# Changes to an antibody Fv against a Thermococcus 4VR protein

The target was a 4-vinyl reductase (4VR) domain-containing protein from Thermococcus paralvinellae, possibly just one domain of it. All structures and binding effects here were computed, not measured.

Target sequence: MLEYSPSLRTLILRGAGYNLARRLIETGEIKDIDDLPKVFLNQKIGLLDIIDESFNRMKVNIYECMSCYKAPLIGRTLCDFEAGLIQGVMEKLIGKNITRELYCWGLGNSFCGFEVIFE

Starting Fv: VH: QVHLVQSGAEVKKPGASVKVSCKASGYNVTEYFMHWVRQAPGQRLEWMGWIRPETGTTRYSQKFQDRVTITRDTSASTAYMELSSLRSEDTAVYYCALWNSVSENYAMDIWGQGTMVTVSS VL: DIVMTQSPDSLAVSLGERATINCKSSQNLLDDTDGKNPLAWYQQKPGQPPKLLFYWASNRYSGVPDRFSGSGSGTDFTLTISSLQAEDVAVYYCHQYRILPYTFGGGTKVEIK

Folding the sequences together gives this model.
Amino acid sequence: MLEYSPSLRTLILRGAGYNLARRLIETGEIKDIDDLPKVFLNQKIGLLDIIDESFNRMKVNIYECMSCYKAPLIGRTLCDFEAGLIQGVMEKLIGKNITRELYCWGLGNSFCGFEVIFE
Amino acid sequence: QVHLVQSGAEVKKPGASVKVSCKASGYNVTEYFMHWVRQAPGQRLEWMGWIRPETGTTRYSQKFQDRVTITRDTSASTAYMELSSLRSEDTAVYYCALWNSVSENYAMDIWGQGTMVTVSS
Amino acid sequence: DIVMTQSPDSLAVSLGERATINCKSSQNLLDDTDGKNPLAWYQQKPGQPPKLLFYWASNRYSGVPDRFSGSGSGTDFTLTISSLQAEDVAVYYCHQYRILPYTFGGGTKVEIK
């Protein structure tokens, strides 16, 4: 079951990230996967690195992520906007996917880590 | 049933370019990634890159990034691999192969017949 | 690049006997988040394109005979033919698809002794 307030926050932030992805694709600022590190830096989101890339899955790290950099350990992930953004970009470039945040400053990590699983 | 038919054998001089076609029948652009793999005589298979036919998005092996271009014509159900600045080391059989993005096998299960490209002076 | 090392380079086995092919990756292929190894096995006969045998290291592709099995995890993988048949004479390749560029092993030629 969705949590009362955090679940609504998650939906809003992921939606905002997804809408930014659509806009970046529509304007041509993102044309292929190799544009992502530069665009994320220029948009001041963070330092993006793709660390794994299999046939059905990618792993993406963001260092110094705007949503959670130096956040305290609170036992949960904080980067729903970035998850929505990554999901939207990958949907347009590759295909329908589920993007999940696995690592975060809010969980005690020193980066944000995302897994993109294509359907 | 998906089938891949490649263009015929080619003989090229060093410095030329070659464009190999791969026509798919029974093909749904939303279900597949197309890979290009080559094999020099007596050598291992070597992955060159893939294209997502639906979007045209490509990913290349860094080794070939400066010389390879993979494209597609969705109306003709055909993909193309162009390799420029050919050298004798590029003599190989070139394959197109499909990975089905909606199946759970997640491997290249459908292959073209191969196209021999010979580079000699 | 992930280097895939196969052993042996060639293997002669009597009909009906076991053939064992090893493949070692230079990096860990196991993804702890889903427990899968992005490793495939291919069979190639002269003048033919490769044929898929296994994906995710141990998942048999449709139509592959039961005498073939794939196993292993992490860096060490094995393809086994429990009872070699004449039609199994081929070169066998392992292939990792975790990190670009997707790399193949050097191949193992299986022959009848």

Numbering is sequential along each chain. Residues marked heavy or light belong to the antibody.

In the starting model, the target's loop residue Phe55 sat among heavy His35, heavy Trp99, light Tyr97 and light Tyr102. Heavy CDR-H1 and CDR-H2 covered the target's helical Leu93 and Ile94. Salt bridges joined heavy Arg59 to target Asp34 and Glu53, light Arg98 to target Asp52, and light Asp31 and Asp34 to target Arg57. This design was the first reference, and each mutant was built on and compared with the best so far.

## 1. Heavy Arg59 to His, light Asp31 to Ser

This mutant was predicted to bind far worse. It could not be placed reliably on the target. Heavy Arg59 had paired with target Asp34 and Glu53, and light Asp31 with target Arg57 and Lys59. Losing either charge could have been responsible.

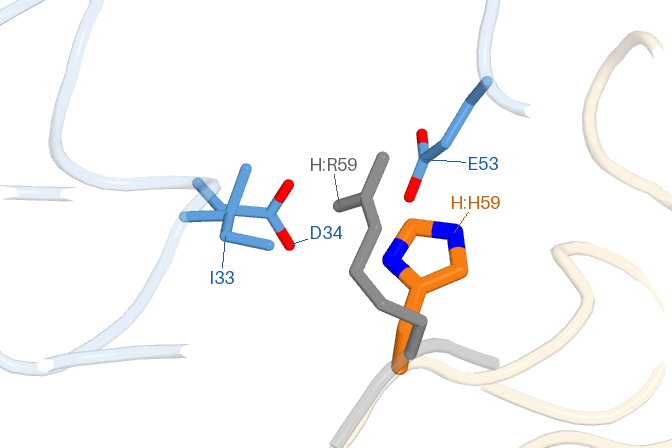
Heavy Arg59 to His, overlaid on the earlier pose near target Ile33, Asp34 and Glu53, with the old side chain gray, the new orange and the target blue. In every panel, a dashed line is a polar contact in that particular model; the text goes by what most predictions agree on, which may be fewer bonds.

## 2. Light Tyr97 to Phe

The change made little difference to predicted binding, and the reference stayed. Both rings lay against target Phe55, suggesting that the hydroxyl contributed little.

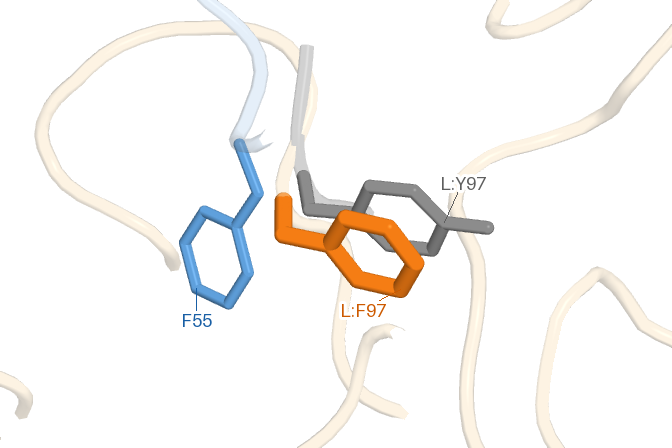
Light Tyr97 to Phe beside target Phe55.

## 3. Heavy Trp99 to Arg, light Tyr97 to Trp

The computed verdict was beneficial, and this became the reference. Both positions touched target Phe55 before and after. Tryptophan offers a broader face and arginine can lie against an aromatic ring, but neither change could be credited alone.

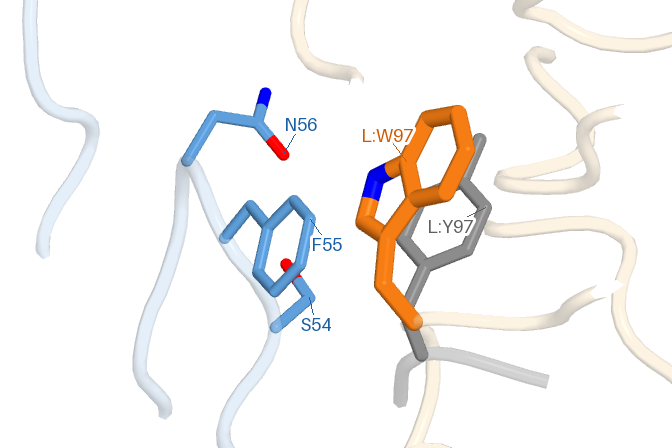
Light Tyr97 to Trp near target Ser54, Phe55 and Asn56.

## 4. Heavy Ser101 to Asp

With this change, the Fv appeared to bind far less tightly in the model. Neither side chain held a lasting target contact, so the cause was unclear. Elsewhere, heavy Arg99 left target Phe55, and heavy Arg52 traded its backbone hydrogen bond with target Ile94 for one with Glu119. The added charge may have disturbed CDR-H3.

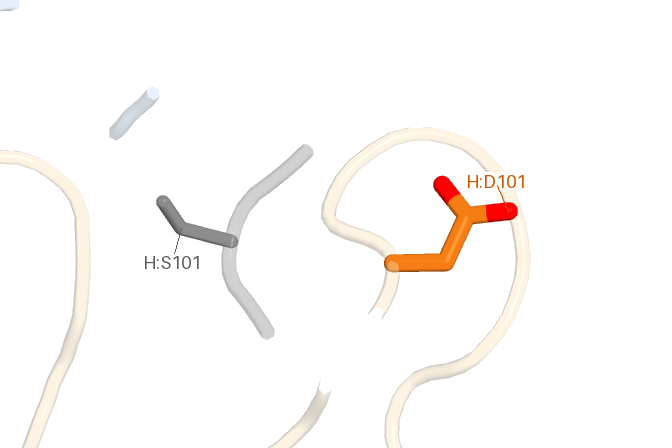
Heavy Ser101 to Asp, with the old binder overlaid on the new pose and no target residue close enough to draw.

## 5. Heavy Thr55 to Lys, heavy Tyr106 to Phe, light Arg98 to His

This mutant was predicted to bind far worse, and no dependable pose emerged. Heavy Thr55 had hydrogen-bonded to the backbone of target Leu93, heavy Tyr106 had rested on target Asn56, and light Arg98 had paired with target Asp52. The three effects could not be separated.

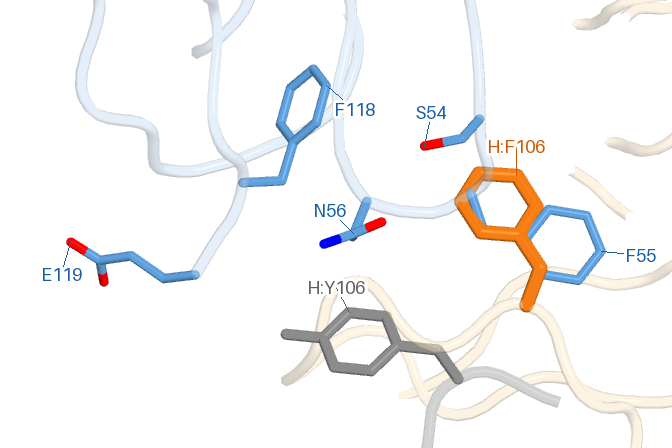
Heavy Tyr106 to Phe, overlaid on the earlier pose near target Phe55, Asn56, Phe118 and Glu119.

## 6. Heavy Arg52 to Phe, heavy Arg99 to Thr, heavy Ala107 to Lys

These changes made predicted binding far weaker and left the pose uncertain. Phenylalanine cannot supply heavy Arg52's hydrogen bond to the backbone of target Ile94, and threonine has less reach than arginine toward target Phe55. Heavy Ala107 had made no consistent contact.

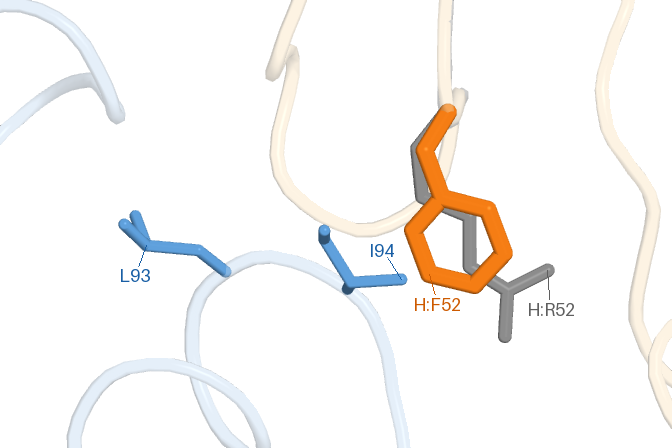
Heavy Arg52 to Phe, overlaid on the earlier pose near target Leu93 and Ile94.

## 7. Heavy Arg52 to Ser, heavy Arg99 to Thr

The computed verdict was strongly detrimental, again without a trustworthy pose. Heavy Ala107 was untouched, so replacing the two arginines sufficed. The short side chains perhaps could not reach target Ile94 and Phe55.

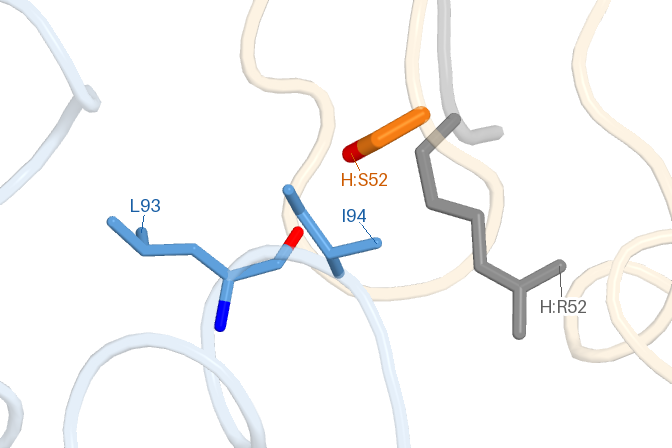
Heavy Arg52 to Ser, overlaid on the earlier pose near target Leu93 and Ile94.

## 8. Light Trp97 to Tyr, light Tyr102 to Leu

With this pair, the modelled Fv appeared to bind far less tightly. Light Tyr97 still met target Phe55. Light Leu102 only grazed that ring and lacked tyrosine's hydrogen bond to the backbone of target Glu53. Less aromatic surface around target Phe55 was a plausible cause.

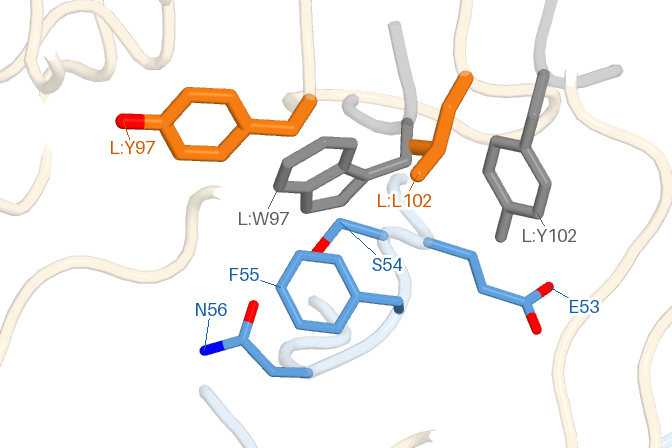
Light Trp97 to Tyr and light Tyr102 to Leu near target Glu53, Ser54, Phe55 and Asn56.

## 9. Heavy Tyr106 to Gln

This mutant was predicted to bind worse. Where tyrosine had rested on target Asn56, glutamine hydrogen-bonded to it and touched target Phe55. However, heavy His35 lost target Phe55, and light Asp31 and Thr33 no longer lay against target Arg57. The new bond apparently did not make up for the ring.

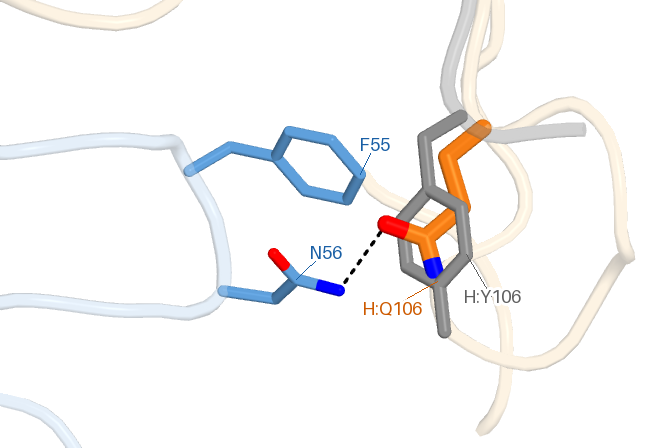
Heavy Tyr106 to Gln near target Phe55 and Asn56, with the old binder overlaid on the new pose.

## 10. Light Arg98 to His

The change made predicted binding weaker. Arginine had formed a salt bridge with target Asp52, despite the nearby positive charges of target Arg57 and Lys59. Histidine only brushed target residues 53 to 55. Light Pro38 and Trp56 reached target Phe55, but heavy His35 and Arg99 lost it. Leaving target Asp52 without this partner may have unsettled the fit.

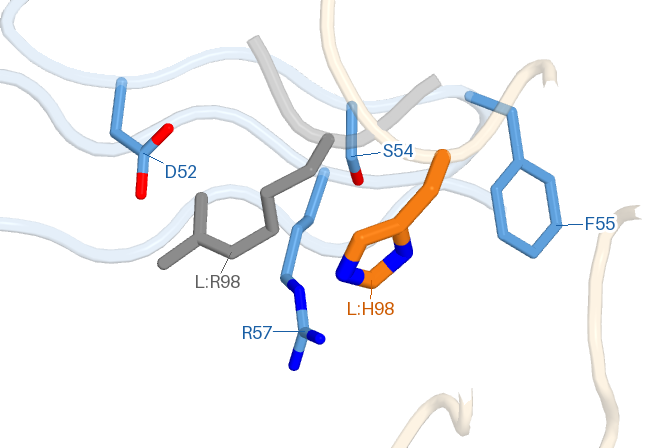
Light Arg98 to His near target Asp52, Ser54, Phe55 and Arg57.

## 11. Heavy Arg59 to Tyr, heavy Arg99 to Ile

The computed verdict was strongly detrimental, with no reliable placement. Tyrosine could not replace the salt bridges to target Asp34 and Glu53, and isoleucine altered a neighbor of target Phe55. Either might have mattered.

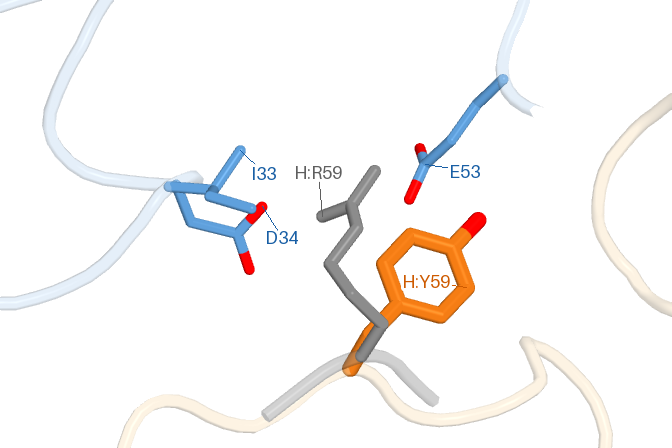
Heavy Arg59 to Tyr, overlaid on the earlier pose near target Ile33, Asp34 and Glu53.

## 12. Light Arg98 to His, light Ile99 to Ser, light Leu100 to Lys

With these changes, the modelled Fv appeared to bind more tightly and became the reference. Light His98 again gave up the salt bridge, but light Ser99 hydrogen-bonded to target Asp52, which isoleucine had only skimmed. Light Lys100 kept leucine's contact with target Glu53 and added a backbone-to-backbone hydrogen bond, while light Tyr102 lost its bond there.

Since light His98 alone had hurt, one or both neighbors evidently compensated, probably by offering polar partners to this acidic strand.

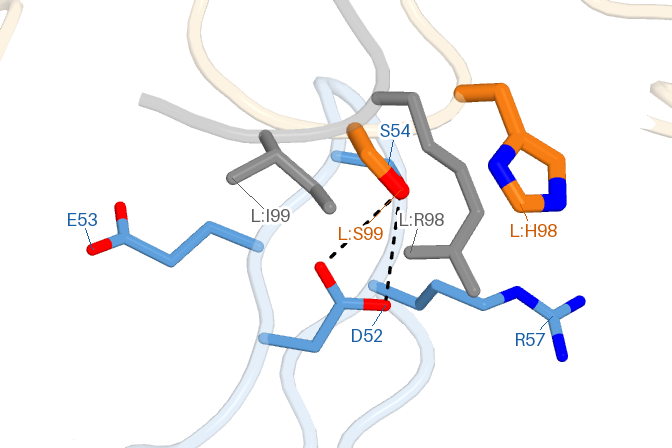
Light Arg98 to His and light Ile99 to Ser near target Asp52, Glu53, Ser54 and Arg57.

## 13. Heavy Met108 to Ile

This mutant was predicted to bind better and became the reference. Methionine had no persistent target contact, whereas isoleucine met target Phe55. The stiffer, branched side chain probably filled out the pocket around that ring.

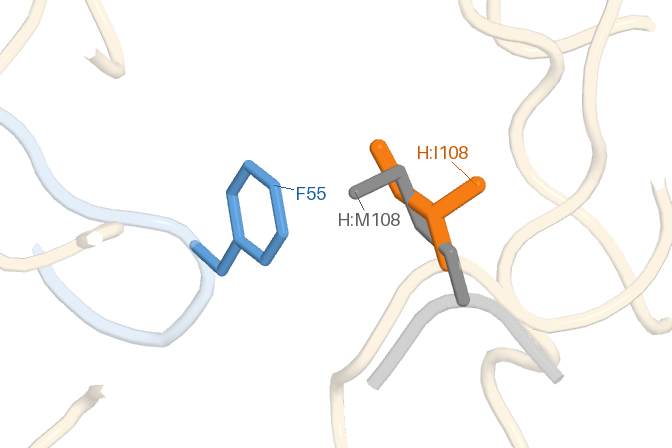
Heavy Met108 to Ile beside target Phe55.

## 14. Heavy Arg99 to Ile

The change made predicted binding far weaker. Isoleucine still touched target Phe55, and light CDR-L1 gained salt bridges. Yet hydrogen bonds disappeared between heavy Thr58 and target Asp32, heavy Tyr106 and the target Glu119 backbone, and the backbones of light Trp97 and target Phe55. A large side chain here, such as arginine or the original tryptophan, may support the wider fit.

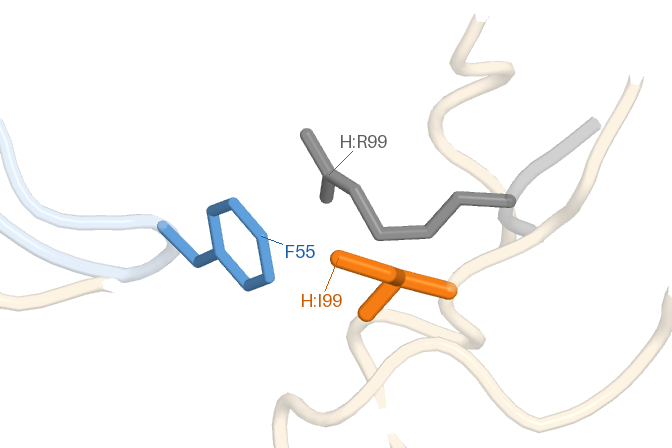
Heavy Arg99 to Ile beside target Phe55.

## 15. Light His98 to Thr

The computed verdict was inconsequential, and histidine stayed. Both residues made only glancing contact around target Glu53 and Ser54. With light Ser99 serving target Asp52, this position seemed to matter less.

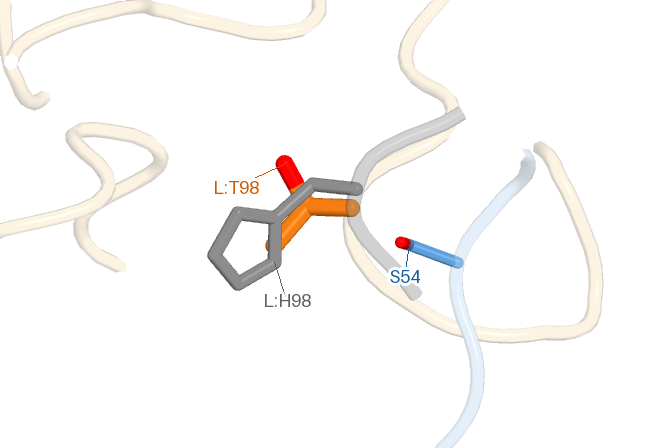
Light His98 to Thr beside target Ser54.

## 16. Heavy Phe33 to Asn, heavy Arg59 to Tyr

With this pair, the modelled Fv appeared to bind far less tightly and had no convincing pose. The changes removed a ring that had covered target Ile94 and the charge that had paired with target Asp34 and Glu53. Their shares of the loss were unknown.

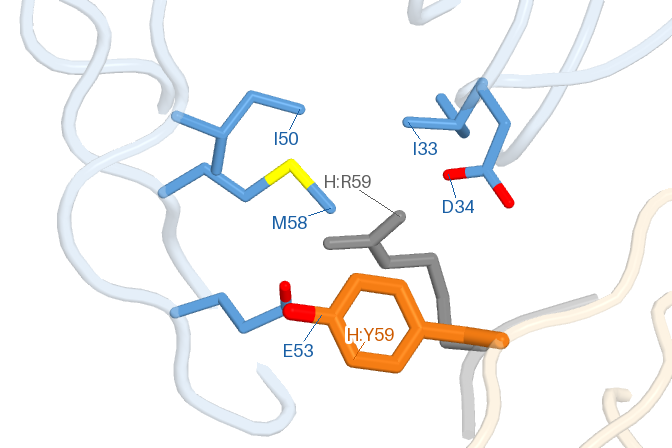
Heavy Arg59 to Tyr, overlaid on the earlier pose near target Ile33, Asp34, Ile50, Glu53 and Met58.

## 17. Light Trp97 to Glu

This mutant was predicted to bind far worse. Glutamate kept the contact and backbone hydrogen bond with target Phe55, but heavy Thr58 and Tyr106 lost their bonds to target Asp32 and Glu119. A carboxylate probably suited this nonpolar pocket poorly, unlike the aromatic residues tried here.

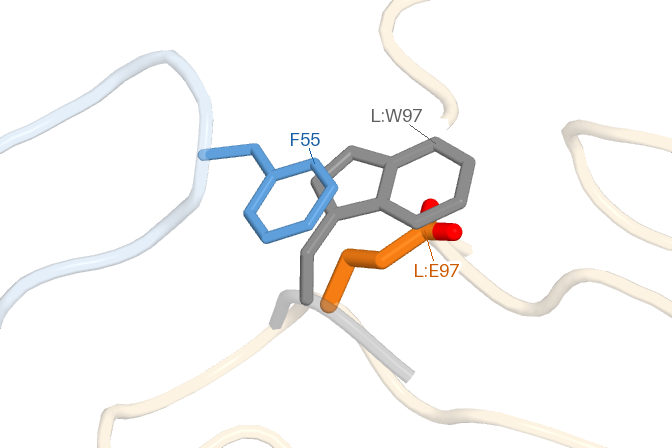
Light Trp97 to Glu beside target Phe55.

## The final design and what the target wants

Mutant 13 was the best overall, with a confidently modelled interface and far better predicted binding than the start. It carried heavy Arg99 and Ile108, and light Trp97, His98, Ser99 and Lys100.

Final Fv: VH: QVHLVQSGAEVKKPGASVKVSCKASGYNVTEYFMHWVRQAPGQRLEWMGWIRPETGTTRYSQKFQDRVTITRDTSASTAYMELSSLRSEDTAVYYCALRNSVSENYAIDIWGQGTMVTVSS VL: DIVMTQSPDSLAVSLGERATINCKSSQNLLDDTDGKNPLAWYQQKPGQPPKLLFYWASNRYSGVPDRFSGSGSGTDFTLTISSLQAEDVAVYYCHQWHSKPYTFGGGTKVEIK

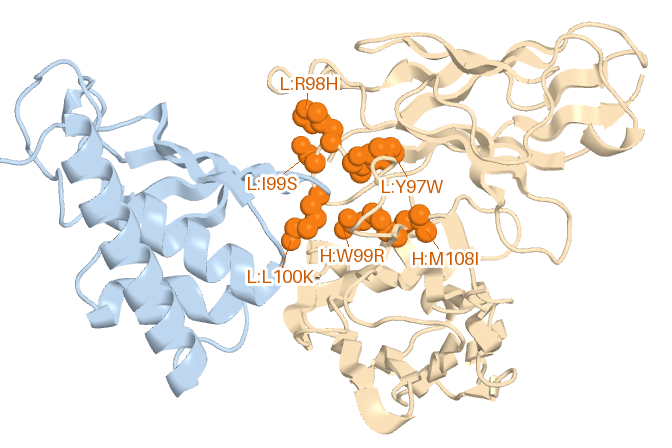
The final complex, with the target pale blue, the binder pale orange and side chains that differ from the start as orange spheres.

The predictions favored enclosing target Phe55 with aromatics at light 97 and 102, arginine at heavy 99 and isoleucine at heavy 108. Beside that pocket, they preferred tyrosine to glutamine at heavy 106, against target Asn56.

They also favored polar or positive partners for the target's acids: light Ser99 for Asp52, light Lys100 for Glu53, and heavy Arg59 for Asp34 and Glu53. Heavy Phe33 and Arg52 at target Ile94, heavy Thr55 at target Leu93, and light Asp31 at target Arg57 looked worth keeping. Like heavy Arg59 and light Tyr102, however, they were only replaced in combination.

The predictions argued against acids at light 97 or heavy 101, short branched residues at heavy 99, and removing target Asp52's partner without supplying another.